# A minibinder against the strand edge of a Rothia DUF6318 protein

An exposed β-strand offers backbone hydrogen bonds that water already satisfies, so a binder must replace them while fitting the mixed greasy and charged side chains nearby. That was the problem posed by the DUF6318 domain-containing protein of Rothia dentocariosa. All structures and outcomes here were computed, and none was tested experimentally.

Target sequence: MYGPAQNVPKPKTEEGYTNASLEGMTKSVKAWTEWRNYGLQTGDFKEAYKFISKNFTDEQKTYDFDTRLYKKGGWIVGGDVHGYEFHGEPINHGGGKYKWKFFMAWPHLIYIEADGEHYKEVVNKDYENNWYMMTLHHDGNRWLIDSVEFLDMKGEKNEE

Starting binder, 68 residues: MKLTKEEAKEKKKKFLKYMEANGKIVDAEEEGSNNPNEIYIYATKADYEKLGLTQEELIQVLISTRLQ

The binder's strand 2 paired with the target's Y119 to V123, extended by backbone bonds to target E117 and K125. The preceding binder loop met target F150, while helix 3 lay across target V77 and I110. A script chose the changes, always applying them to the best design so far, called the working design.

## Helix 2 and the strand's flanks

The first candidate carried Y42->W, K45->Y, Y48->K and R66->T, and its predicted grip on the target loosened. Binder Y48 had lain against target Y119 and hydrogen-bonded to E121, and lysine kept neither contact. T66 gave up a salt bridge to target D80. These losses probably mattered more than W42 and Y45, which preserved the old contacts.

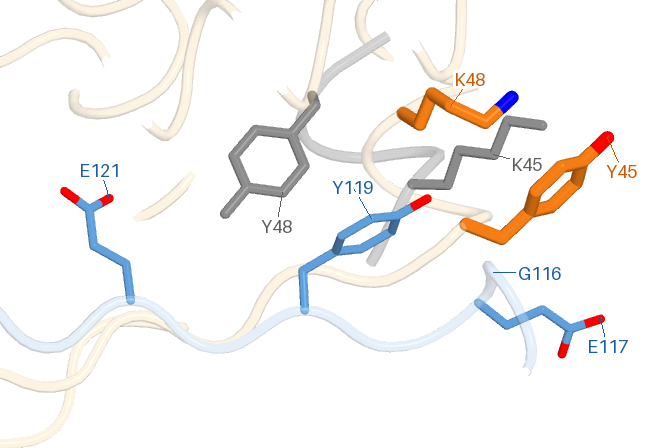
K45->Y and Y48->K beside target E117, Y119 and E121, with old side chains gray, new ones orange and target residues blue. Each close-up shows one of several predicted models, with close polar atoms joined by dashes; the text goes by what most predictions agree on, which may be fewer bonds.

What P36->Q, E38->A, Q55->H and T65->V did, basically, was leave predicted binding about as it was. H55 traded a hydrogen bond with target Y119 for one with the M1 backbone. A38 lost target V122, while V65 found Y127. Gains and losses may have cancelled, and the starting design stayed.

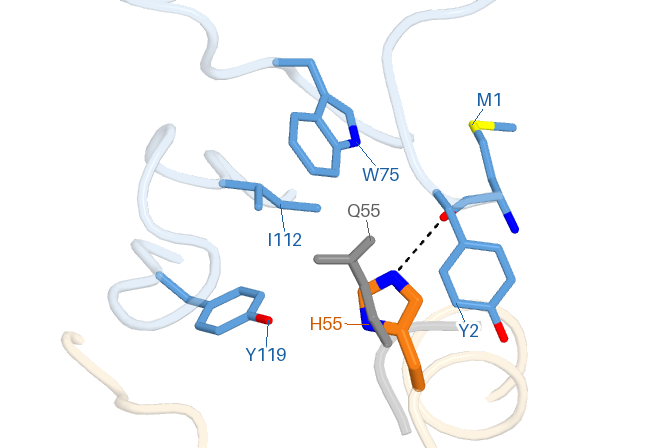
Q55->H near target M1, Y2 and Y119.

Together, K12->A, I39->V, A43->V and I63->L strongly favored predicted binding. Binder I63 had made no steady contact, but leucine, which branches farther from the backbone, reached the target's hydrophobic V77 and I110. V39 and V43 kept their backbone bonds, and valine generally suits strands, although V39 no longer touched target K125. A12 made no steady contact. No change was isolated, and all four entered the working design.

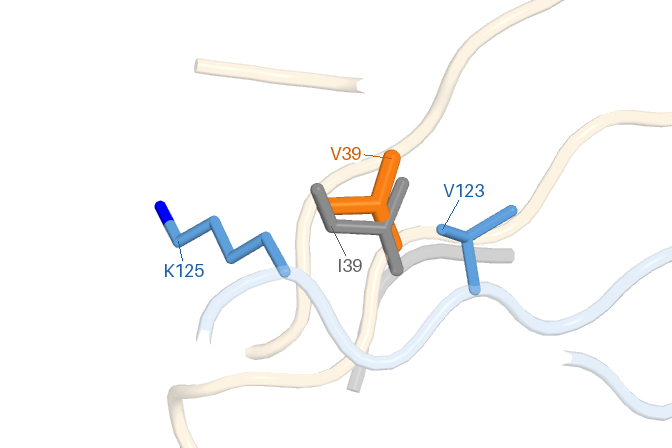
I39->V beside target V123 and K125.

## Helix 3 and the hydrophobic patch

Against this new working design, the candidate with P36->F, K45->M, I59->V and L63->V lost heavily on predicted affinity. V63 only grazed the patch that leucine had covered, V59 left target I112 for Y2, and F36 lost proline's contact with target F150. Valine was probably too short at the helix positions.

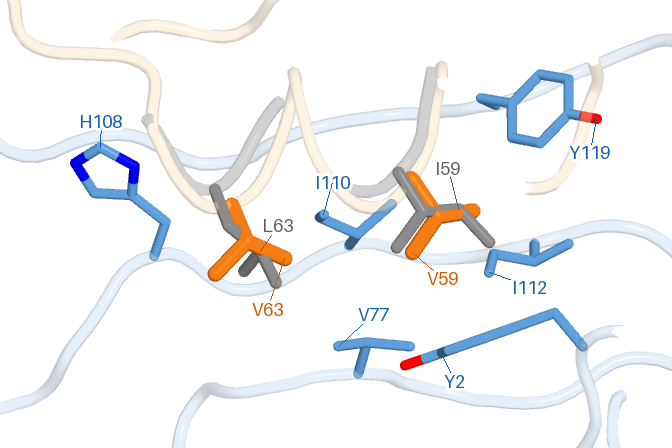
I59->V and L63->V near target Y2, V77, I110 and I112.

The combination of Y48->F, Q55->A, L62->I and L63->M was predicted to be unfavorable for binding. I62 and M63 kept their hydrophobic partners. However, F48 lacked the hydroxyl that had bonded to the target's G116 backbone, and A55 lost glutamine's bond to target Y119, suggesting that these polar contacts were useful.

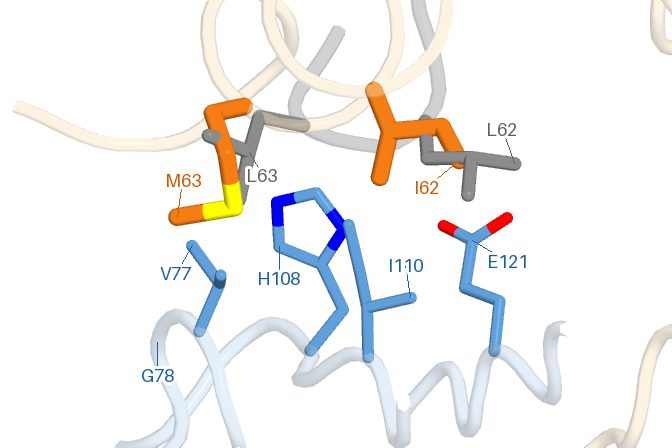
L62->I and L63->M against target V77, H108, I110 and E121.

## The loop before strand 2

With N37->S, Y48->F, E56->A and L58->T, the modelled grip loosened. S37 bonded to target N124 but no longer rested on D126 and F150. The smaller T58 lost target Y119, and F48 again lacked the G116 bond. A56's new contact with target Y2 apparently did not compensate.

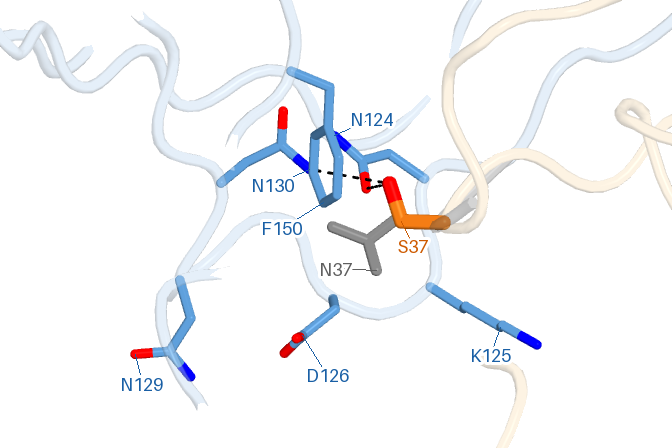
N37->S among target N124, K125, D126 and F150.

The effect of N35->W, V43->I, K45->R and T65->N was to reduce predicted binding sharply. Tryptophan covered target Y132, V148 and F150 but gave up asparagine's hydrogen bonds to N130 and Y132. N65 lost a backbone bond to target H108, while I43 and R45 kept the strand pairing. Added hydrophobic surface seemed a poor substitute for the polar contacts.

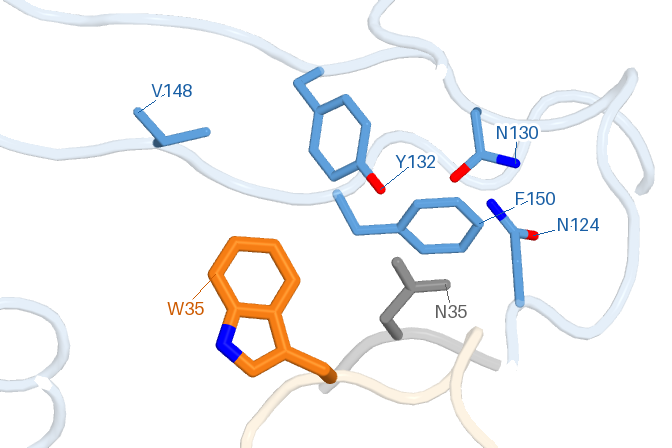
N35->W beside target N130, Y132, V148 and F150.

Introducing P36->L, E38->Q, L58->R and L67->F strongly disfavored binding in the model. Q38 lost target W106, and R58 hydrogen-bonded to target Y119 where leucine had lain against it. F67 added target K125. L36 still touched target F150, but its neighbor N35 lost both F150 and N130, perhaps because the loop shifted without proline's rigidity.

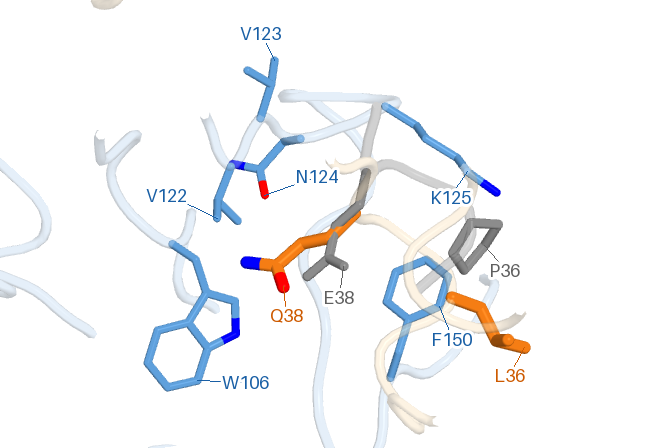
P36->L and E38->Q near target W106, V122, K125 and F150.

## Strand 2 and its neighbors

The candidate with N37->H, Y42->Q, Y48->L and L67->A fell far behind the working design on predicted affinity. H37 reproduced asparagine's contacts, so the cost probably lay elsewhere. Q42 lost the ring that had rested on target K120, L48 could not bond to target G116, and A67 no longer reached target V123.

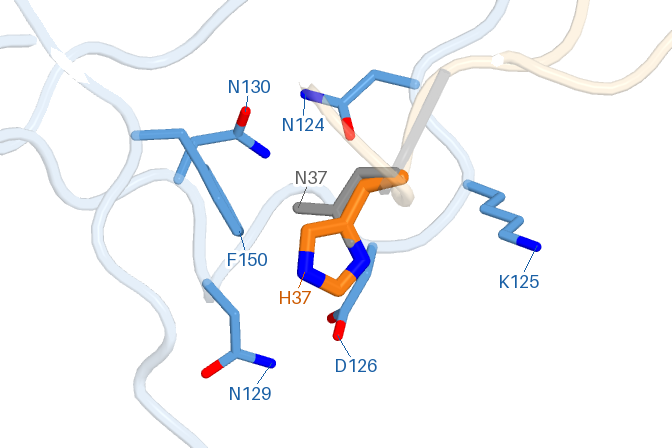
N37->H beside target K125, D126 and F150.

For Y40->E, I41->F, L63->I and T65->I, the computed effect on binding was unfavorable. E40 kept target K120 but lost V122, while F41 gained V123. Returning to isoleucine at binder position 63 exchanged target V77 and I110 for H108, consistent with leucine's shape fitting better. I65 also lost the backbone bond to H108.

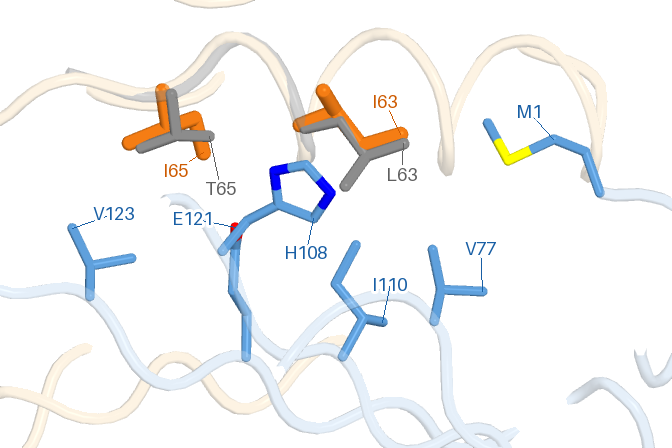
L63->I and T65->I near target V77, H108, I110 and V123.

The predicted grip of the N37->T, E38->Y, Y40->A and K45->L candidate loosened greatly. Y38 made extensive contacts, including hydrogen bonds to target W106, N124 and N130. Meanwhile, A40 scarcely reached the target where tyrosine had covered K120 and V122, T37 lost target D126, and L45 kept E117. One well-connected residue evidently did not secure the whole interface.

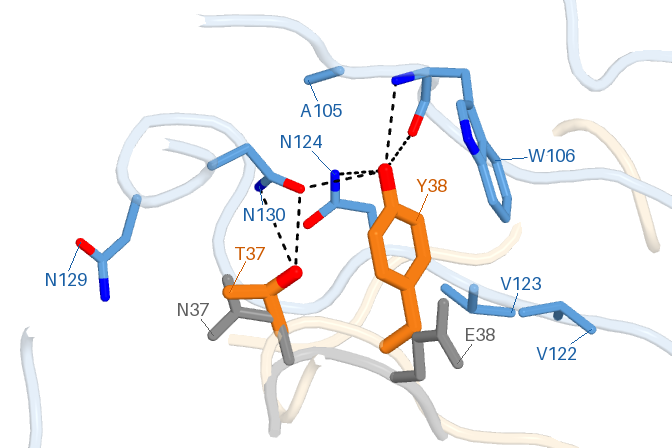
N37->T and E38->Y among target W106, V122, N124 and N130.

Between them, K2->F, N34->Q, T44->L and L58->E greatly reduced predicted binding. Binder positions 2 and 34 remained peripheral, and L44 gained target H118. E58 largely lost target Y119, plausibly because a carboxylate prefers water to an aromatic face. Binder N35 also lost its partners, so the cause was uncertain.

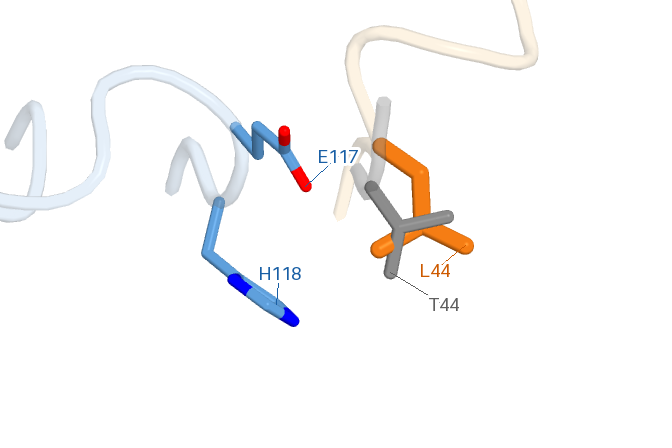
T44->L beside target E117 and H118.

## Helix 3 and the tail

The set P36->V, V43->M, L58->I and L62->F weighed heavily against predicted binding. I58 only brushed target Y119, and the bulkier F62 left target I110 for H108 and L109. M43 kept its backbone bond, but with P36 replaced, binder N35 again lost its contacts. Shape appeared to matter even among hydrophobic side chains.

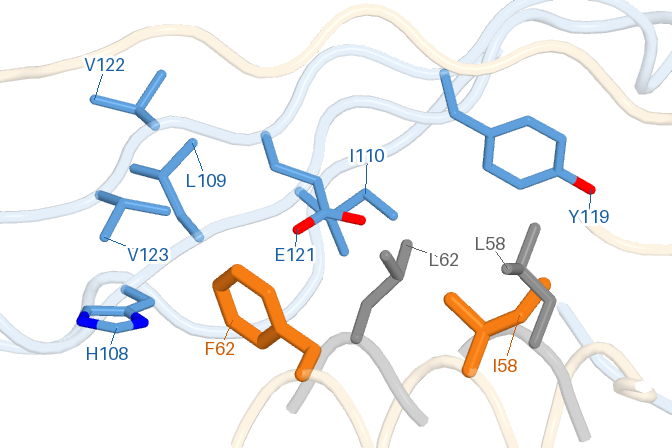
L58->I and L62->F near target H108, L109, I110 and Y119.

Against the working design, the E56->N, L62->M, T65->V and L67->I candidate won on predicted affinity. Flexible M62 retained target I110 and E121, and N56 settled against target Y2. V65, with a methyl replacing threonine's hydroxyl, kept the backbone bond to target H108 and added V123. I67 extended from target V123 to K125. Contacts grew without sacrifice, which may explain the gain, and all four changes were carried forward.

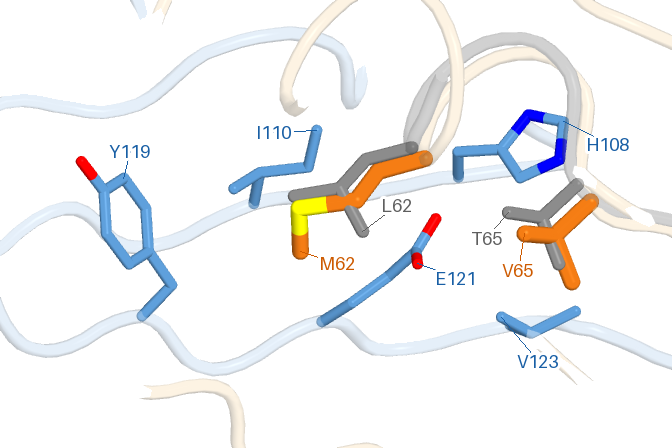
L62->M and T65->V against target H108, I110, E121 and V123.

## Both ends of the interface

The combination N34->K, N35->R, L58->F and L63->I was predicted to be highly unfavorable. K34 formed a salt bridge with the target's D58, but R35 lost target N130 and F150. The binder's F58 kept target Y119, whereas I63 again barely reached V77 and I110. The new charge pair apparently could not offset these losses.

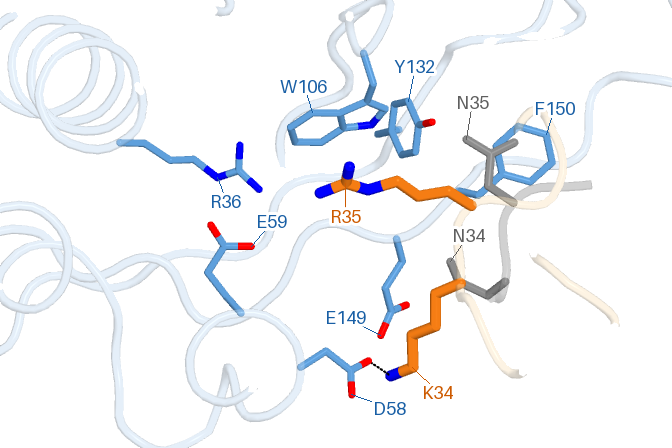
N34->K and N35->R near target D58, Y132 and F150.

With V39->M, K45->N, M62->R and V65->F, the predicted grip loosened drastically. The complex could not be modelled with confidence, so no new contacts could be read. M62 had rested on target I110 and E121, and placing a charge against I110 might have been costly, but that remained conjecture.

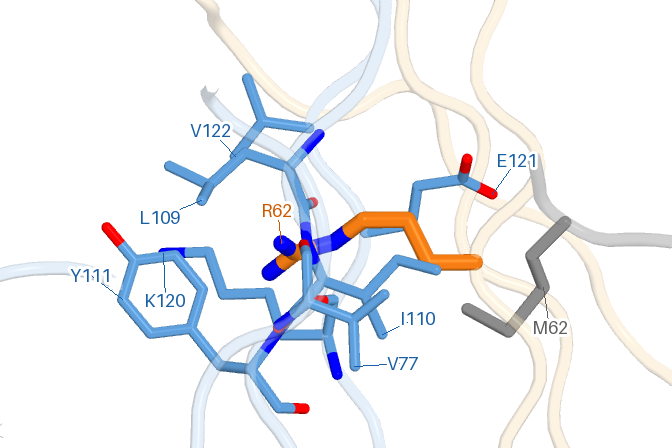
M62->R, laid onto the earlier design's pose, near target I110 and E121.

## What the target wanted

The best design added E56->N, L62->M, T65->V and L67->I to K12->A, I39->V, A43->V and I63->L. It had a confidently modelled interface and far better predicted binding than the start.

Final binder: MKLTKEEAKEKAKKFLKYMEANGKIVDAEEEGSNNPNEVYIYVTKADYEKLGLTQNELIQVMLSVRIQ

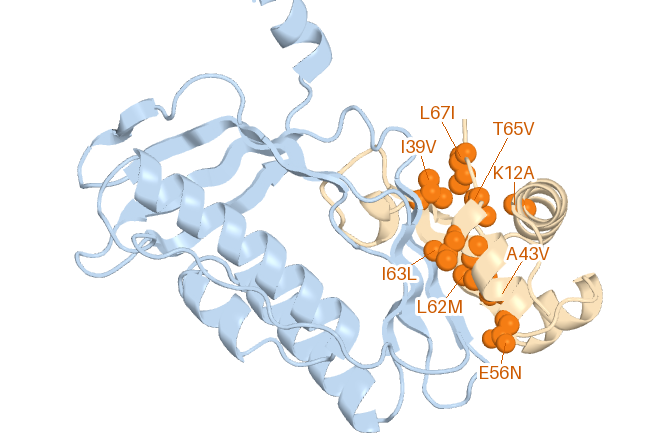
The final complex, with the target pale blue, the binder pale orange and side chains that differ from the start as orange spheres.

Because changes came in groups, each preference was an inference. The predictions favored a paired strand through binder V39, I41 and V43, with aromatic Y40 and Y42 over target K120. They favored binder N35, P36 and N37 near target N130 and F150, and Y48, Q55 and L58 around target Y119. The hydrophobic surface running from target V77 and I110 to V123 suited leucine at binder position 63, methionine or leucine at 62, and branched aliphatic residues at 65 and 67.

The predictions disfavored valine or isoleucine at binder position 63, polar or charged residues at 58, bulky replacements for N35, and removing the tyrosines from 40 or 48. New salt bridges and larger rings rarely seemed worth the loss of an existing fit.